# Designing a minibinder against FMP52

The target is mitochondrial protein FMP52 from Onygenales, possibly a single domain of it: MATTAIVGGTGLVGSNIVNILLSSPNVAHIDFLARRPPSTPVTKDLIESHPSKFASYISTDPPSSWASHLRSTSPAPEIFFSTLATTRATAGSLAAQRALEHDANVDLARAAKEAGTKVYVLVSSAGADPSSKLPYMKLKGDIEKSILDLNFEKTIILRPGFLSGQREERRIIEGMVGVIGNAAGWLSKPWLKDWWSNDAVEVARASVSAGLAALKGTEPDGQQKVRILAGKDIVRLGRTERKEAS

The starting binder has 64 residues: MTKEEKERKAENKKEMADLIPEIFKFGMQMVSSDNSDEEYKKDKKLLNRLVARFVEVAKEYNAL

Backbone model:
């Protein structure tokens, strides 16, 4: 049974990861690092049903400061999940907020590595690229590069597209697919939508499944240190886990 | 259809295919911003220009 830690567990993907970990017979412990405790009824009910699995570290300090908690955690988490995305800070610029997100992810990952964590799971983004001129794509790419440089025994990077469970993302993708599909009749609107979006629950299932497989050495290429899961890979793995497939 | 029209239709199809990933990336960036931010507003304008260019190229493609 695995010991785990998560940052970003109050977000759309992260909360689904927490619920899956709580429900999994293969997970012994969850160390939940966040600014606030879990608030959804589903998560609260699962915690009450599995009180020995769940511990929280709640702090309103900057997330980089949580590194000392990870270094003092015993036993160290075997799998570390990051879905951490920083929101707008009082710093006054998106560039400053994005620098804080990069540094928080790297500082926490380094602390986990030093504590003995073997498997690192990052939820990144489709189009992540440290050479991108788009700041969001560059940020995600820079984080990926910095995490890969830490050289965990196993690193898993998920690159989902739009998260179909969020209203604003749905509006953006449906608007784009509609205009593009209407203008170019040879493009399939359902195919465009599937190509550009992922279900947050499937992302979470893929994250947990890949993390557990990497810890056990049961992934398709057990010697590969880095596994990158794009949108199609996420759908395939997230649906397979639902059916208890190997 | 003339040789010139076939070449223009192929060029338009290529431009449309090149625009799709760019439109997607701008959409992803907009989700990362608050809709009150100047960056969001700037990205929305650029996204609208890319979509308008796509529609213009698609109209020419369909007319040939």
């Amino acid at each position: 049974m695995a010991t785990t830690a998560i940052v970003g567990g109050t977000g759309l993907v992260g909360s689904n990861i927490v619920n899956i970990l709580l429900s999994s017979p293969n997970v012994a412990h969850i160390d939940f690092l966040a600014r606030r405790p879990p608030s959804t009824p589903v998560t609260k009910d699962l915690i009450e049903s599995h009180p020995s699995k769940f511990a929280s570290y709640i702090s309103t300090d900057p997330p980089s400061s949580w590194a000392s908690h990870l270094r003092s955690t015993s036993p160290a988490p075997e799998i570390f999940f990051s879905t951490l995305a920083t929101t707008r800070a009082t710093a006054g610029s998106l560039a400053a907020q994005r620098a804080l997100e990069h540094d928080a992810n790297v500082d926490l990952a380094r602390a986990a590595k030093e504590a003995g964590t073997k498997v690192y799971v990052l939820v990144s983004s489709a189009g992540a690229d440290p050479s991108s001129k788009l700041p969001y794509m560059k940020l995600k790419g820079d984080i990926e590069k910095s995490i890969l440089d830490l050289n965990f025994e196993k690193t898993i990077i998920l690159r989902p597209g739009f998260l179909s469970g969020q209203r604003e993302e749905r509006r953006i993708i449906e608007g784009m697919v509609g205009v593009i599909g209407n203008a170019a009749g040879w493009l399939s609107k359902p195919w465009l939508k599937d190509w550009w979006s992922n279900d947050a629950v499937e992302v979470a299932r893929a994250s947990v499944s890949a993390g557990l497989a990497a810890l056990k050495g049961t992934e398709p290429d057990g010697q590969q240190k880095v596994r990158i899961l794009a949108g199609k890979d996420i759908v395939r793995l997230g649906r397979t886990e639902r059916k208890e497939a190997s | 259809m003339t040789k010139e029209e076939k070449e223009r239709k192929a060029e338009n199809k290529k431009e449309m295919a090149d625009l799709i990933p760019e439109i997607f990336k701008f959409g992803m960036q907009m989700v990362s911003s608050d809709n009150s931010d100047e960056e969001y507003k700037k990205d929305k304008k650029l996204l609208n220009r890319l979509v308008a260019r796509f529609v213009e190229v698609a109209k020419e493609y369909n007319a040939l």

The target site is largely helical. It includes a hydrophobic stretch from M176 to W196, a neighbouring patch around L134, Y136, M137 and F162, and the charged R88 and R98. The binder meets it with two helices and their connecting loop.

All structures and binding outcomes here are computed rather than measured. Each mutant is made from, and compared with, the best design so far, called the reference.

## 1. F24->G

Problem: Binder F24, in the first helix, rests against target A126, G161, F162 and W196. Is predicted binding weaker or stronger with F24->G?

Solution: Far weaker. The mutant cannot be placed reliably on the target. Glycine probably leaves a hydrophobic gap and loosens the helix.

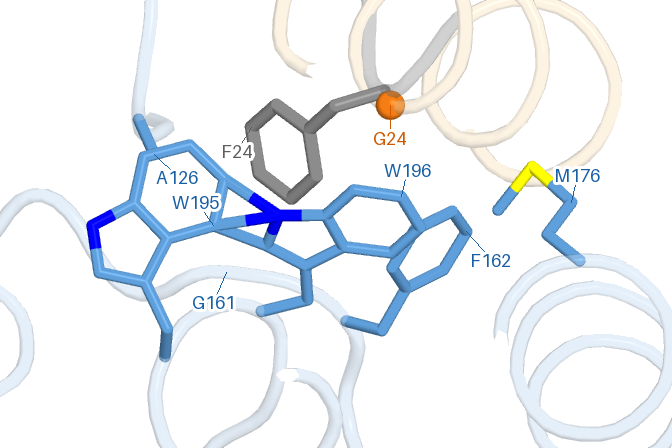
F24->G overlaid on the reference pose, with the old side chain gray, the new residue orange and target residues, including F162 and W196, blue. Throughout, dashed lines are the polar contacts of just the one model drawn; the description keeps to bonds found in a majority of the models.

## 2. G27->W

Problem: Binder G27, in the first helix, only grazes target F162 and I172. Is the G27->W mutant predicted to bind less well than the reference?

Solution: Yes, less well. No dependable binding arrangement emerges, perhaps because the helix lies too close to the target to admit an indole ring.

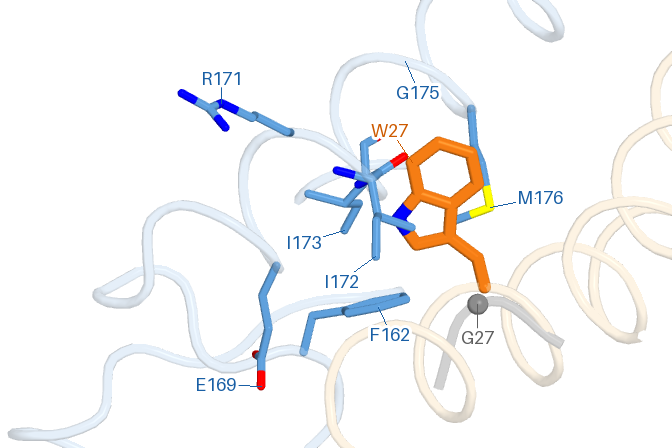
G27->W overlaid on the reference pose, near target F162, I172 and M176.

## 3. F54->R

Problem: Binder F54, in the second helix, lies against target I180, A183 and A184. Does F54->R improve or worsen modelled binding?

Solution: It worsens it greatly, leaving the binder's placement uncertain. These nonpolar neighbours probably cannot compensate for burying arginine's charge.

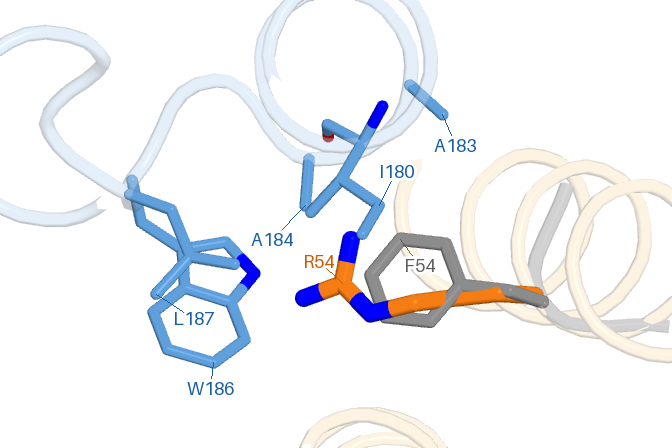
F54->R overlaid on the reference pose, near target I180, A183 and A184.

## 4. A17->F

Problem: Binder A17, in the first helix, has no consistent contact with the target. Should A17->F be avoided?

Solution: No, it boosts predicted binding, and this mutant becomes the reference. F17 reaches target W186 and L187, likely burying hydrophobic surface beyond alanine's reach. Nearby contacts shift too, with binder P21 replacing I20 against target W196.

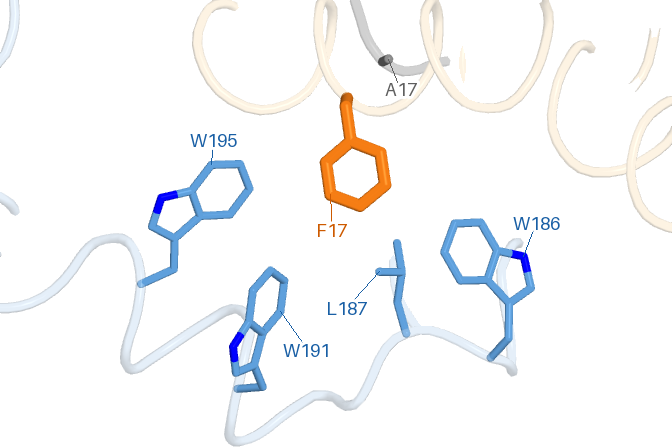
A17->F with target W186, L187, W191 and W195.

## 5. F26->V

Problem: Binder F26, in the first helix, leans on target L134. Is binding expected to be tighter or looser after F26->V?

Solution: Tighter, so V26 joins F17 in the reference. Valine still meets target L134, while binder P21 shifts from target W196 to W195. A small hydrophobic group seems sufficient, though the contacts do not explain the gain.

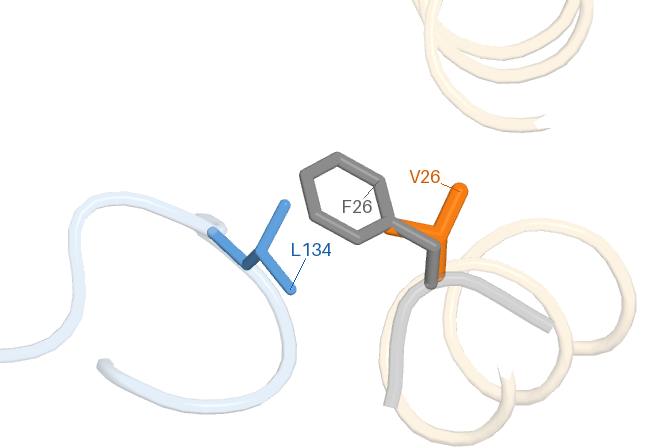
F26->V with target L134.

## 6. K25->V

Problem: Binder K25, in the first helix, runs alongside target G127, M137 and W196. Can K25->V be regarded as beneficial for predicted binding?

Solution: No, it is highly detrimental. The mutant finds no convincing position on the target. Short, branched valine probably cannot span the surface covered by lysine's long hydrocarbon stem.

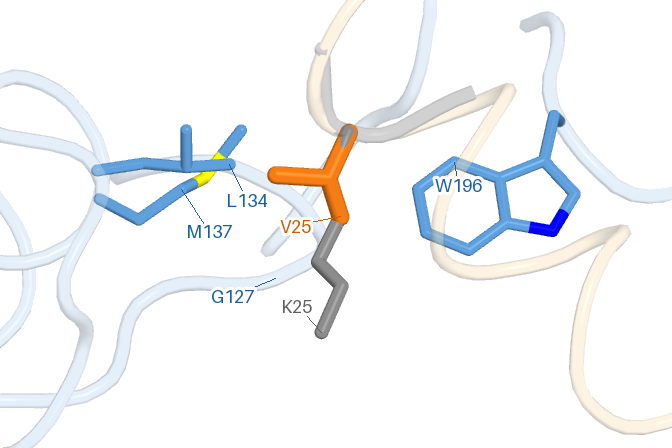
K25->V overlaid on the reference pose, near target G127, M137 and W196.

## 7. S33->I

Problem: Binder S33, in the loop, just brushes target R88 and L94. Is modelled binding weaker or stronger with S33->I?

Solution: Much weaker, and the complex becomes uncertain. Serine's faint contacts do not account for this, but the loop may need a small or polar residue to turn properly.

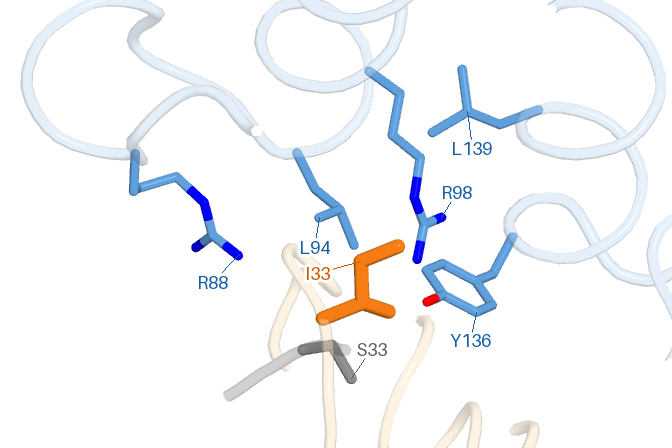
S33->I overlaid on the reference pose, near target R88, L94 and R98.

## 8. A58->Q

Problem: Binder A58, in the second helix, sits against target A183. Is the A58->Q mutant expected to bind less well than the reference?

Solution: Yes, less well. Glutamine touches target A183 and A184, but binder V55 and Y61 lose contacts, and binder N62 loses its hydrogen bond to the target backbone. The longer side chain may push this helix end away.

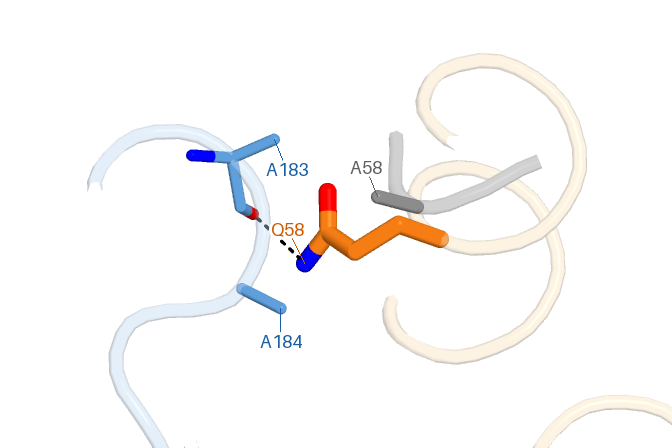
A58->Q with target A183 and A184.

## 9. V31->L

Problem: Binder V31, late in the first helix, contacts target F162, E169 and I172. Does V31->L improve or worsen predicted binding?

Solution: It worsens it. Leucine keeps the same partners, but binder I20, K25 and M28 part from target L192, W196 and A126, respectively. The added bulk may alter how the helix sits.

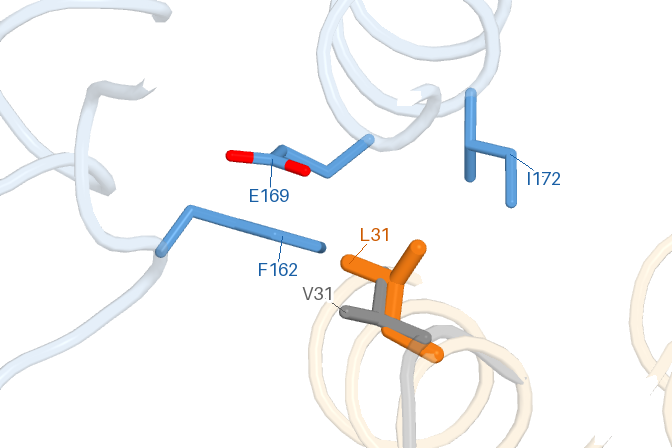
V31->L with target F162, E169 and I172.

## 10. V51->L

Problem: Binder V51, in the second helix, touches target V179. Should V51->L be avoided?

Solution: No, computed binding improves, and L51 is carried into the reference. Its partner is still target V179. Leucine may fit more snugly, and it generally suits a helix better than valine does.

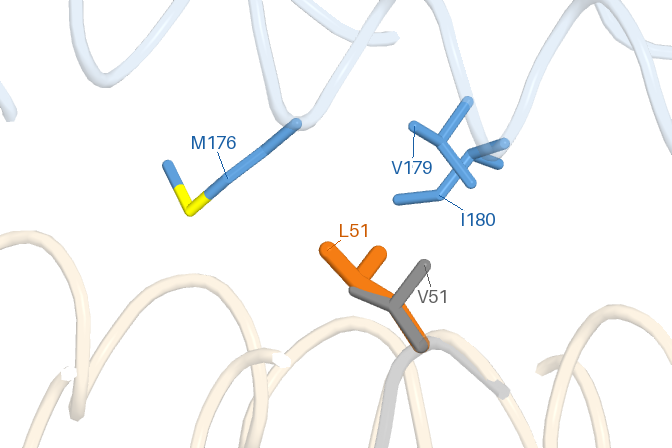
V51->L with target M176, V179 and I180.

## 11. L51->I

Problem: Binder L51 now occupies that spot beside target V179. Is predicted binding tighter or looser after L51->I?

Solution: Looser, although the contact with target V179 remains. Isoleucine matches leucine in size but, like valine, branches next to the backbone. Shape or helix preference could therefore explain why both trail leucine.

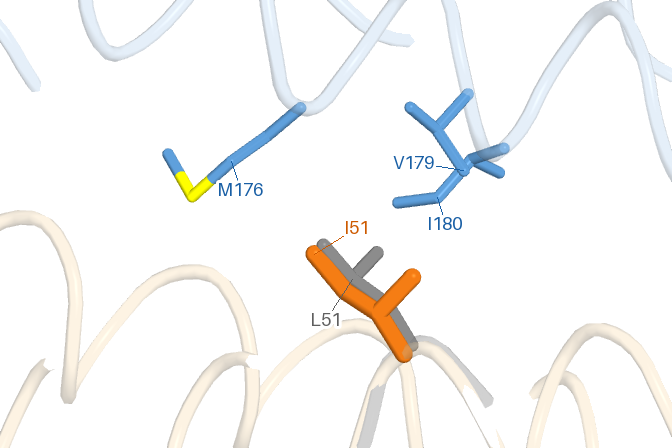
L51->I with target M176, V179 and I180.

## 12. Q29->S

Problem: Binder Q29, in the first helix, lies against target L134 and Y136 and hydrogen-bonds to the latter's backbone. Can Q29->S be considered beneficial for modelled binding?

Solution: No, it is detrimental. Serine only skims target L134, Y136 and M137. Though polar, it appears too short to preserve the hydrogen bond.

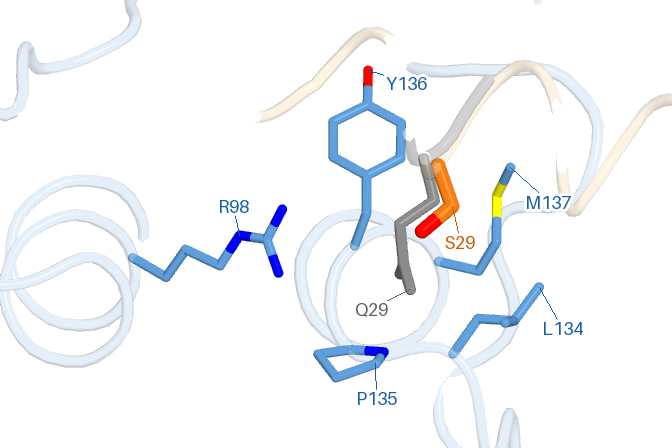
Q29->S with target L134, Y136 and M137.

## 13. A58->R

Problem: Binder A58 presents its methyl group to target A183. Is binding expected to be weaker or stronger with A58->R?

Solution: Weaker. Arginine keeps that contact and adds a hydrogen bond to the backbone of target V179, but among other shifts, binder K25 leaves target M137 and W196. As with glutamine, a long side chain here seems to cost packing elsewhere.

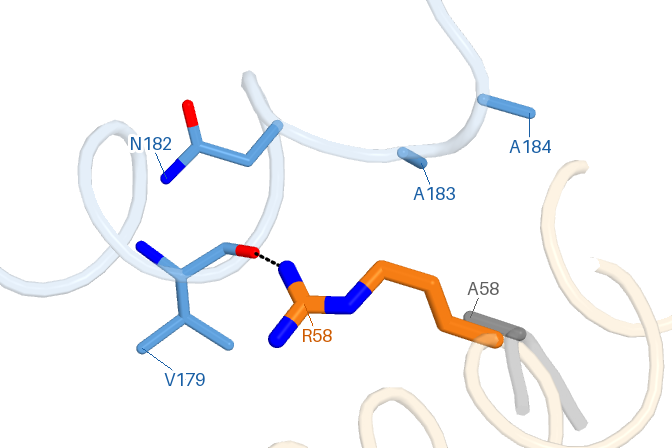
A58->R with target V179, N182 and A183.

## 14. M28->A

Problem: Binder M28, in the first helix, nestles among target A126, M137, G161, F162 and W196. Is the M28->A mutant predicted to bind less well than the reference?

Solution: Yes, far less well. Alanine reaches only target F162, probably leaving most of the pocket empty.

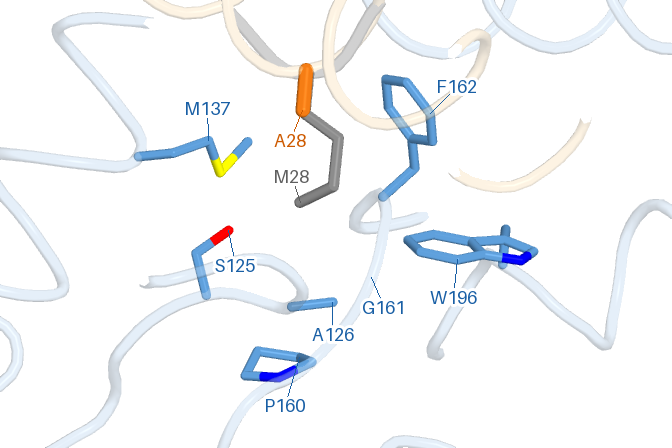
M28->A with target A126, M137, F162 and W196.

## 15. M28->I

Problem: Binder M28 fills that same target pocket, between M137, F162 and W196. Does M28->I improve or worsen computed binding?

Solution: It worsens it. Isoleucine retains target M137, G161 and F162 but misses A126 and W196. The loss is milder than with alanine, suggesting that bulk helps but methionine's length and flexibility also matter.

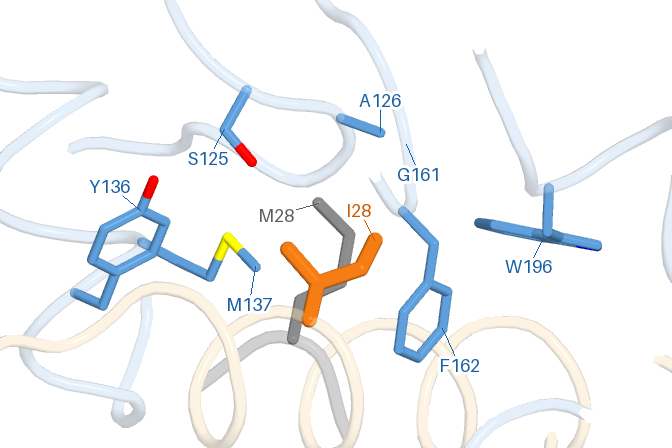
M28->I with target A126, M137, F162 and W196.

## 16. S32->G

Problem: Binder S32, ending the first helix, hydrogen-bonds to target R98 and touches target Y136. Should S32->G be avoided?

Solution: Not necessarily, since predicted binding is about the same. The reference keeps serine. Glycine makes only glancing contact with target T87, R98 and Y136, so the hydrogen bond apparently adds little, perhaps because water competes for it.

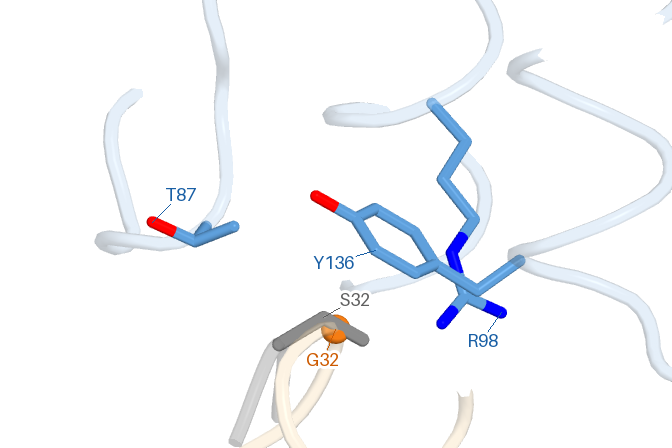
S32->G with target T87, R98 and Y136.

## What the target wants from a binder

The best design combines A17->F, F26->V and V51->L and is predicted to bind far better than the start, with a confidently modelled interface.

Its sequence is: MTKEEKERKAENKKEMFDLIPEIFKVGMQMVSSDNSDEEYKKDKKLLNRLLARFVEVAKEYNAL

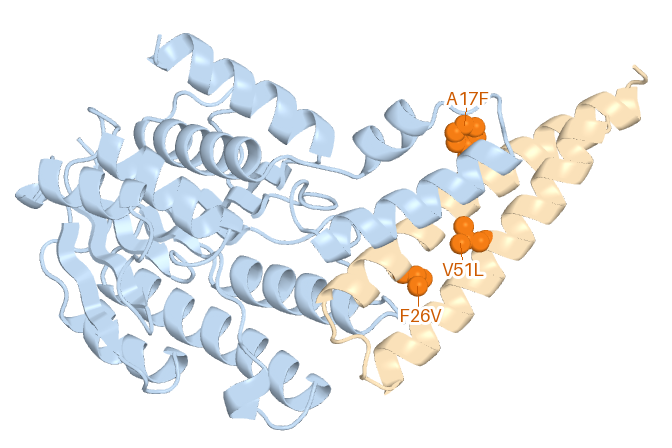
The final complex, with the target pale blue, the binder pale orange and side chains that differ from the start as orange spheres.

The predictions favor a broad hydrophobic face with closely fitted side chains. On the binder's first helix, this means aromatic F24 against target F162 and W196, flexible M28 in the adjoining pocket, and long K25 across target M137 and W196. Binder F17 extends the face to target W186, L187, W191 and W195, while binder Q29 reaches the backbone of target Y136. Beside target L134, valine is preferred to phenylalanine at binder position 26.

On the second helix, they favor F54 against target I180, A183 and A184, and leucine over valine or isoleucine at position 51, facing target V179.

The predictions also favor keeping binder G27, V31, S33 and A58 compact, while position 32 accepts serine or glycine. They argue against shortening binder residues 24, 25, 28 or 29, putting a charge like arginine's at 54, or adding bulk that costs neighbouring residues their fit.